Nanobody against a Bradyrhizobium transcriptional regulator: interface notes

The target was a transcriptional regulator from Bradyrhizobium, a genus of soil bacteria; the sequence used may be only one domain of it. The binder was a nanobody, a single antibody domain, numbered here straight along its chain rather than by an antibody scheme. Every structure and outcome below was computed, not measured, so real experiments could give different binding effects.

Target sequence: MLAQRLSRNLTDEERMIAYIEAAGASGIAAYEIANKGKIARDRVAVIGEMFENMGMIRSALVRTSDRGRKGTRYFMSKYGEPMIGEGGRLIPA
Starting binder sequence: QVQLVESVGGLVQPGDSLRLSCAASGPTSDIALMAWFRQVPGKEREFVSHIIFGRYTRYADSVEGRFTISRDSAKRTVYLQMNTLAPEDTAAYYCAAVRRGNLFRYLNGEADSWGQGTLVTVSS

In the starting model, the binder used two of its loops, CDR2 and CDR3. From CDR2, I52 lay against the target's M54 and M56, and F53 against E13, E14, I17 and M56. R55 formed a salt bridge with the target's E21, while Y56 hydrogen-bonded to E21 and also touched I17, M56 and M76. R58 rested on M54. From CDR3, R100 paired with the target's E14 and hydrogen-bonded to the backbone of N9, while L103, F104, Y106 and L107 covered a greasy patch around V46, M50 and M54. The site was thus a methionine-rich surface with acidic residues along one side. Each step below was compared with the best design so far, called the reference.

Step 1 was the swap Y56D, in CDR2. Y56 had touched the target's I17, M56 and M76 and hydrogen-bonded to E21. When introduced into this binder, Y56D was predicted to impair binding to the target, so the reference stayed as it was. The model gave no reliable placement for D56. A likely reason is that the swap removed the aromatic ring and put a negative charge near the target's own acid, E21.

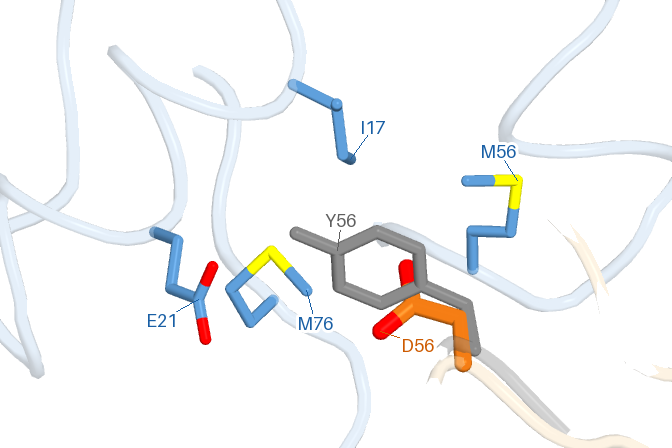
Close-up of Y56D laid onto the earlier design's pose, old side chain gray, new one orange, and target residues I17, E21, M56 and M76 blue. Here and below, any dashes link polar atoms that lie close in one sampled model; the text counts only contacts that most of the models share.

Step 2 was I52T. I52 sat in the middle of CDR2, against the target's M54 and M56. If I52T were made, binding of this binder to the target would probably be compromised, according to the prediction, and the swap was not kept. T52 could not be placed with confidence. Threonine's hydroxyl probably suited this methionine surface less well than an all-hydrocarbon side chain.

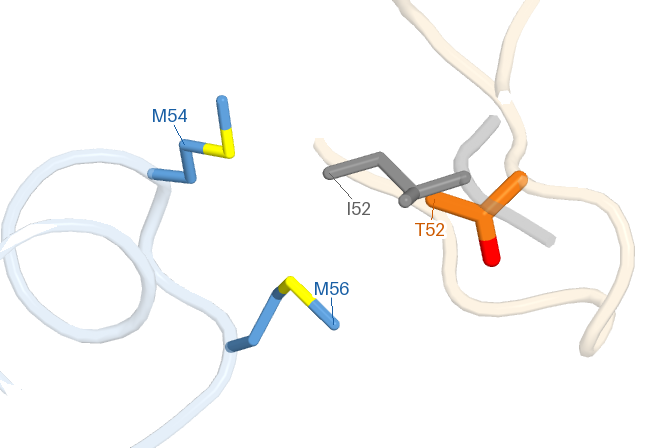
Close-up of I52T laid onto the earlier design's pose, with target residues M54 and M56.

Step 3 tried I52P at the same position, again replacing the isoleucine that lay on the target's M54 and M56. The predicted consequence for complex formation with the target was a loss, and the reference was unchanged. P52 had no dependable modelled position. Proline is nonpolar, so polarity cannot be the explanation here; its rigid ring may have fitted the loop poorly.

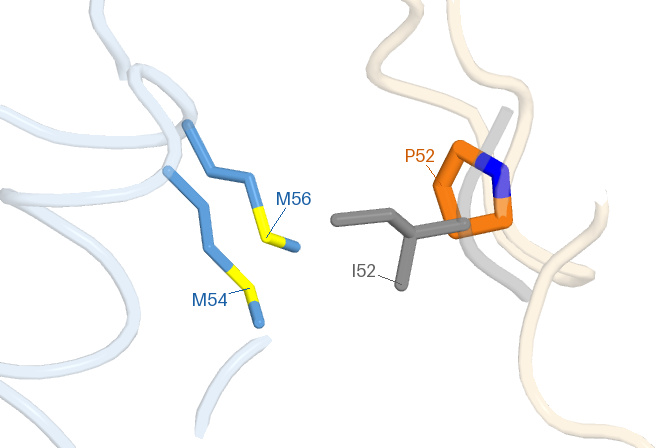
Close-up of I52P laid onto the earlier design's pose, with target residues M54 and M56.

Step 4 moved to CDR3 with Y106W. Y106 had rested on the target's M54. The Y106W variant's affinity for the target was estimated to be close to that of the reference, which was retained. W106 kept the contact with M54, so one large aromatic side chain seems to have stood in for another.

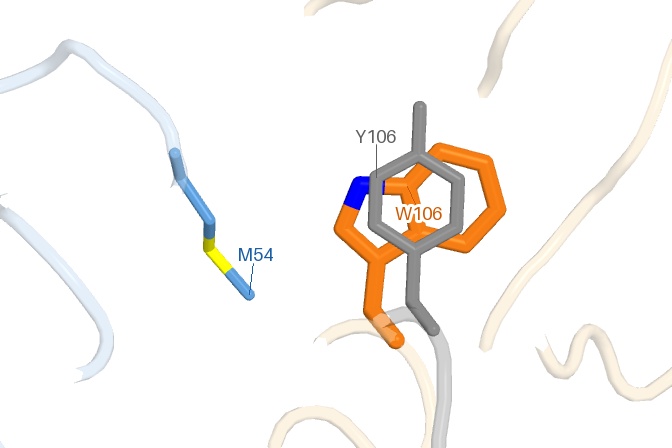
Close-up of Y106W, with target residue M54.

Step 5 was F53I, in CDR2. F53 had reached across the target's E13, E14, I17 and M56. The F53I variant was a drop: it was predicted to bind the target worse. The model did not settle on a trustworthy position for I53. Isoleucine is greasy but smaller and has no ring, which probably left this broad contact less well filled.

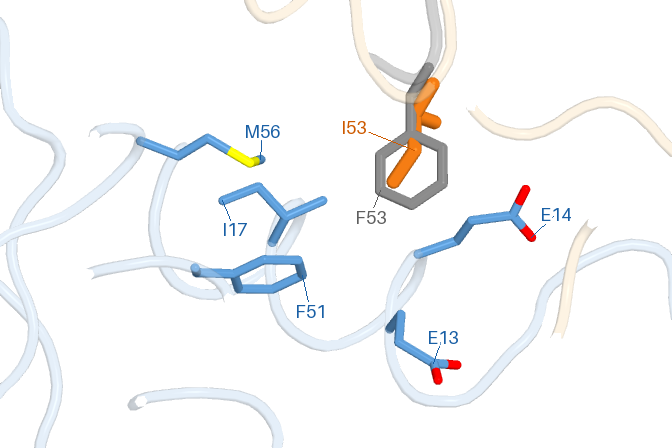
Close-up of F53I, with target residues E13, E14, I17, F51 and M56.

Step 6 was S29I, in CDR1. S29 had made no steady contact with the target. So, for the S29I variant versus the reference, the prediction was that the variant binds tighter, and S29I was carried forward into a new reference. I29 made no steady target contact either, so the contacts do not explain the gain. Any benefit was presumably indirect.

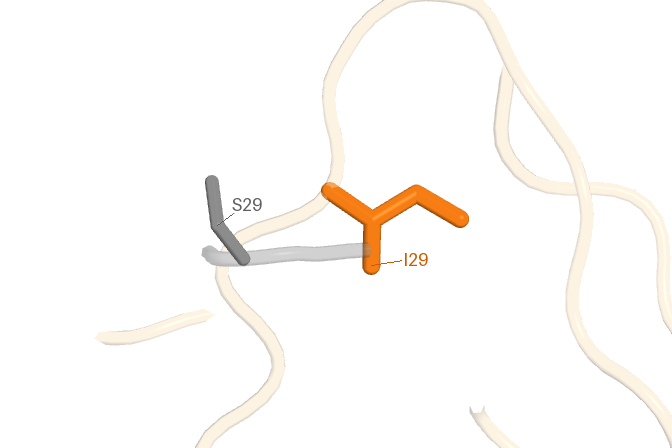
Close-up of S29I, with the old binder laid onto the new pose and no target residue near enough to be drawn.

Step 7 was L103I, in CDR3. L103 had touched the target's M50 and M54. When introduced into this binder, L103I was predicted to impair binding to the target, and the reference kept its leucine. I103 was not confidently placed. The two side chains are equally greasy and have the same number of atoms, so the difference may lie in shape, with the branch sitting closer to the backbone in isoleucine.

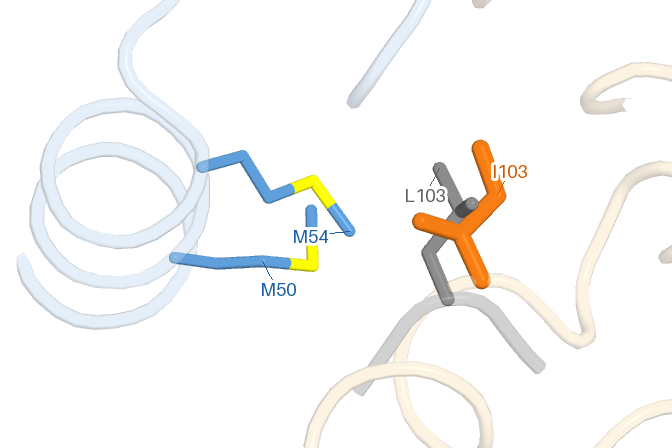
Close-up of L103I, with target residues M50 and M54.

Step 8 returned to CDR2 with I52D. I52 still lay on the target's M54 and M56. If I52D were made, binding of this binder to the target would probably be badly compromised: the predicted loss was large, and the swap was dropped. No credible position emerged for D52. A charged side chain facing two methionines would be expected to give up water for little in return.

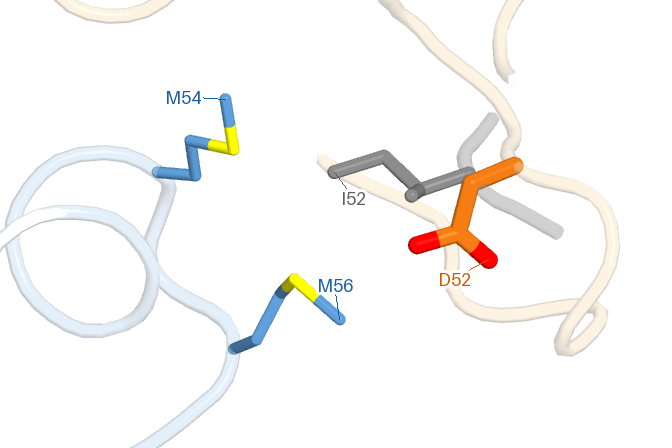
Close-up of I52D laid onto the earlier design's pose, with target residues M54 and M56.

Step 9 was R58V, near the end of CDR2. In the current reference, the side chain of R58 hydrogen-bonded to the backbone of the target's N53 and rested on M54 and G55. The predicted consequence of R58V for complex formation with the target was a gain, and V58 joined S29I in the reference. V58 touched G55 and M56. Elsewhere, F53 picked up E13 but let go of M56, and R100 lost its hydrogen bond to the backbone of N9. A compact, nonpolar side chain may simply have suited this spot better than a long charged one, even at the price of hydrogen bonds.

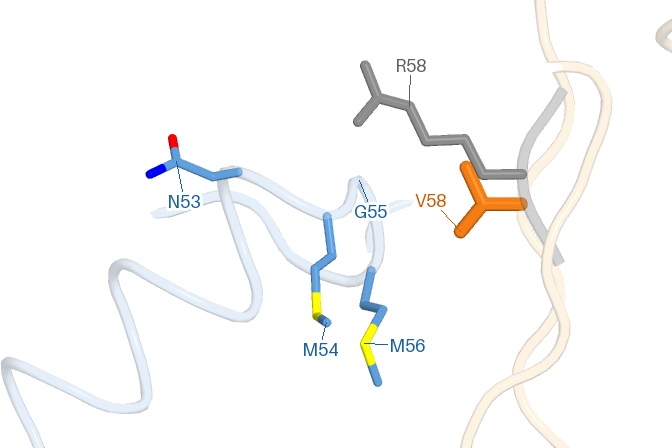
Close-up of R58V, with target residues N53, M54, G55 and M56.

Step 10 was F104L, in CDR3. F104 had covered the target's V46 and M50. The F104L variant's affinity for the target was estimated to be lower than that of the reference, and phenylalanine stayed. L104 still touched M50 but no longer V46, which fits a smaller side chain covering less of the greasy surface.

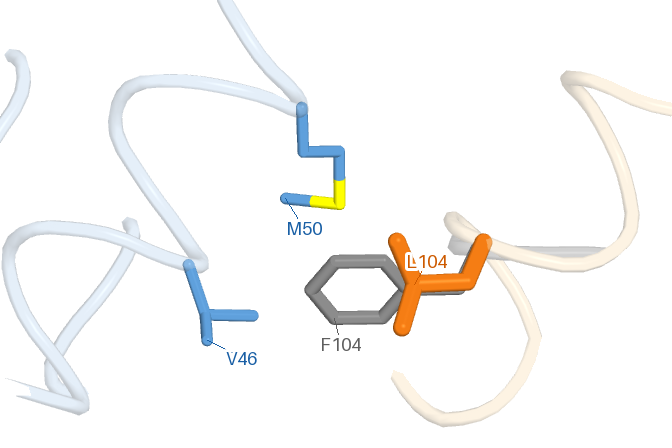
Close-up of F104L, with target residues V46 and M50.

Step 11 was F53L. In the current reference, F53 touched the target's E13, E14, I17 and F51. The F53L variant was a drop, predicted to bind the target far worse. L53 had no well-defined position in the model. As with isoleucine at this site, the missing aromatic ring is the likeliest cause.

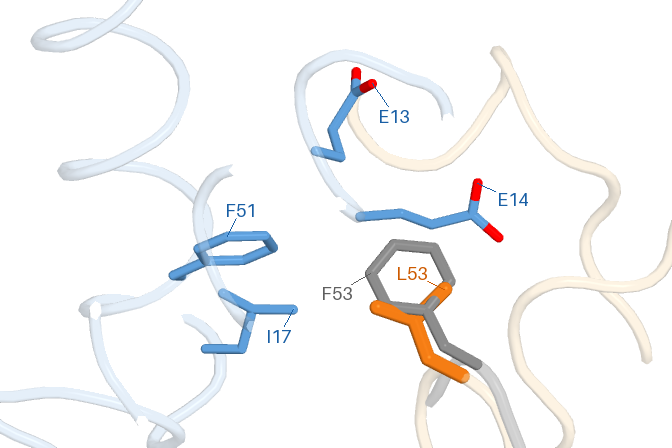
Close-up of F53L, with target residues E13, E14, I17 and F51.

Step 12 was Y56F. Y56 touched the target's I17, E21, M56 and M76 and hydrogen-bonded to E21. So, for the Y56F variant versus the reference, the prediction was that the variant binds weaker, and tyrosine was retained. F56 kept all four packing contacts and lost only the hydrogen bond. Around it, F53 regained M56 and R100 its bond to the backbone of N9, while V58 lost M56. The missing hydroxyl is the plainest explanation, since those regained contacts did not make up for it.

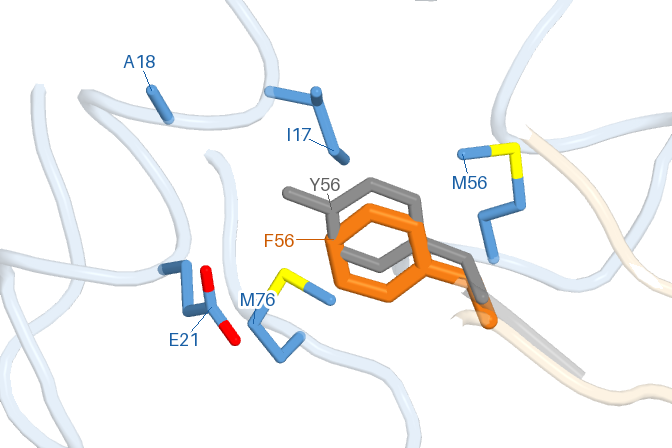
Close-up of Y56F, with target residues I17, A18, E21, M56 and M76.

Step 13 was R55L, in CDR2. R55 had formed a salt bridge with the target's E21. When introduced into this binder, R55L was predicted to impair binding to the target, and the arginine was kept. L55 had no steady contact with the target. Leucine carries no charge to pair with the acid, which probably accounts for the loss.

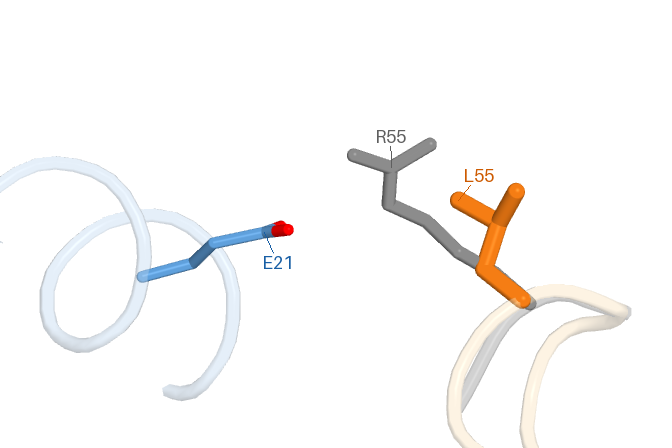
Close-up of R55L, with target residue E21.

Step 14 was I52V. I52 lay, as before, on the target's M54 and M56. If I52V were made, binding of this binder to the target would probably be improved, and by a large margin in the prediction; V52 entered the reference alongside I29 and V58. V52 touched the same two methionines, while Y106 lost its contact with M54. Valine stayed nonpolar and was slightly smaller, but the contacts do not account for so large a gain.

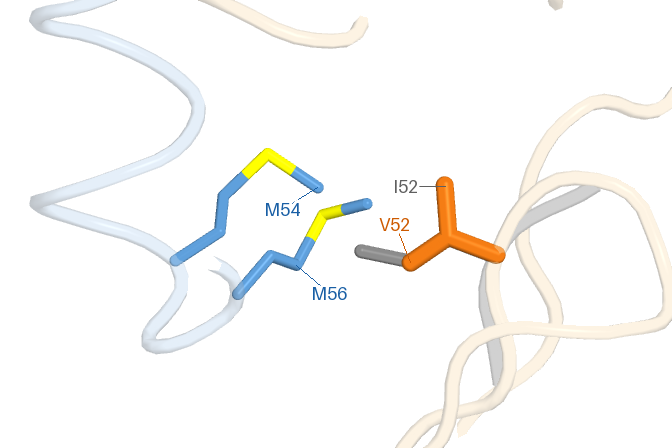
Close-up of I52V, with target residues M54 and M56.

Step 15 repeated F53L in this new reference, where F53 still touched the target's E13, E14, I17 and F51. The predicted consequence for complex formation with the target was a loss, again a large one, and F53 remained. This time L53 was placed, but it touched only E14, and R100 came close to the target's R8, which has the same charge. The smaller, ringless side chain apparently could not span the site.

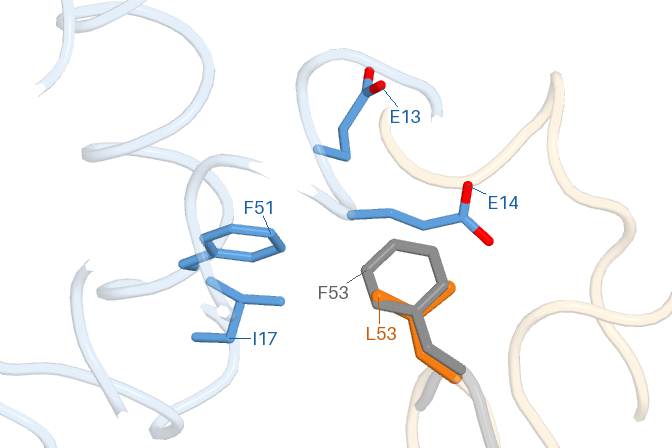
Close-up of F53L, with target residues E13, E14, I17 and F51.

Step 16 repeated L103I, also in the new reference, where L103 touched only the target's M50. The L103I variant's affinity for the target was estimated to be close to that of the reference, which was left alone. I103 touched M50 and M54, and Y106 regained M54. The extra contacts brought no predicted gain, and the contacts do not show why this swap had cost binding earlier.

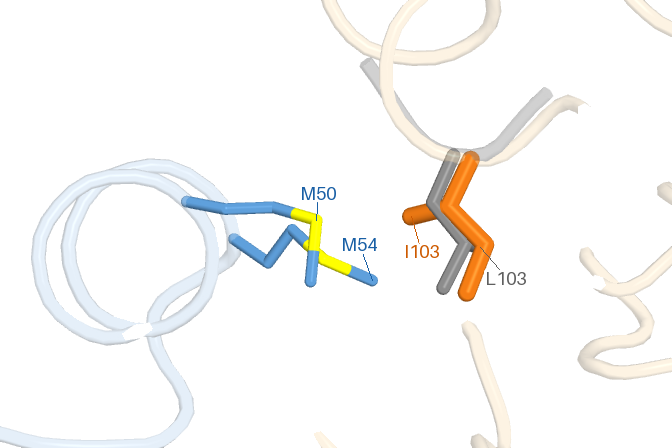
Close-up of L103I, with target residues M50 and M54.

Step 17 was L107E, in CDR3. L107 touched the target's M50, N53 and M54. The L107E variant was neither a gain nor a loss in predicted binding, and the reference kept L107. E107 held on to M50 and N53, added a hydrogen bond to N53 and gave up M54. The polar contact may have offset the lost greasy one.

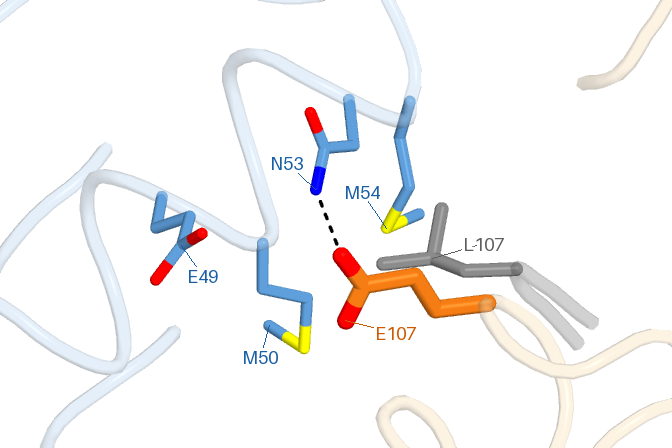
Close-up of L107E, with target residues E49, M50, N53 and M54.

The best design therefore carried three swaps, S29I, R58V and I52V, and was predicted to bind far better than the starting one.

Best binder sequence: QVQLVESVGGLVQPGDSLRLSCAASGPTIDIALMAWFRQVPGKEREFVSHIVFGRYTVYADSVEGRFTISRDSAKRTVYLQMNTLAPEDTAAYYCAAVRRGNLFRYLNGEADSWGQGTLVTVSS

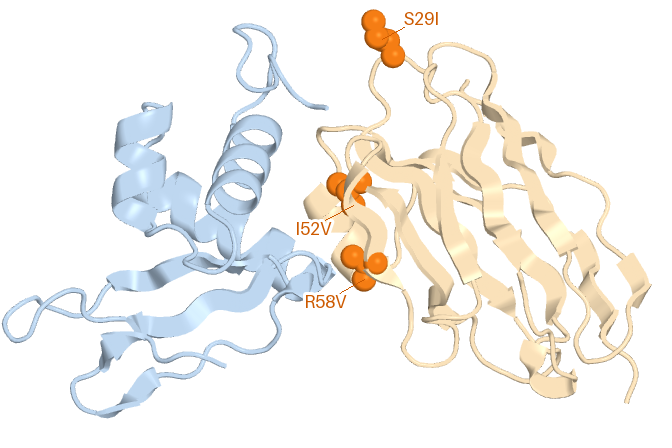
The whole final complex, target pale blue and binder pale orange, with the side chains that differ from the start as orange spheres.

For this target, the predictions favor a CDR2 that carries most of the specific contacts. Position 52 wants a compact nonpolar side chain against M54 and M56: valine ranked above isoleucine, while threonine, proline and especially aspartate lost ground. Position 53 wants phenylalanine, since neither leucine nor isoleucine replaced it. Position 56 wants tyrosine, for both its ring and its hydrogen bond to E21. Position 55 favors arginine, to pair with E21, although only leucine was tried instead. Position 58 favors valine over arginine. In CDR3, phenylalanine at 104 beat leucine over V46 and M50. Positions 106 and 107 looked more tolerant, and 103 accepted isoleucine only in the later reference. The salt bridge from R100 to E14 persisted in the best design but was never tested by a swap. I29 helped without touching the target, so it offers no contact rule. The things to avoid are acids at 52 or 56, and trimming the aromatic side chains at 53 and 104.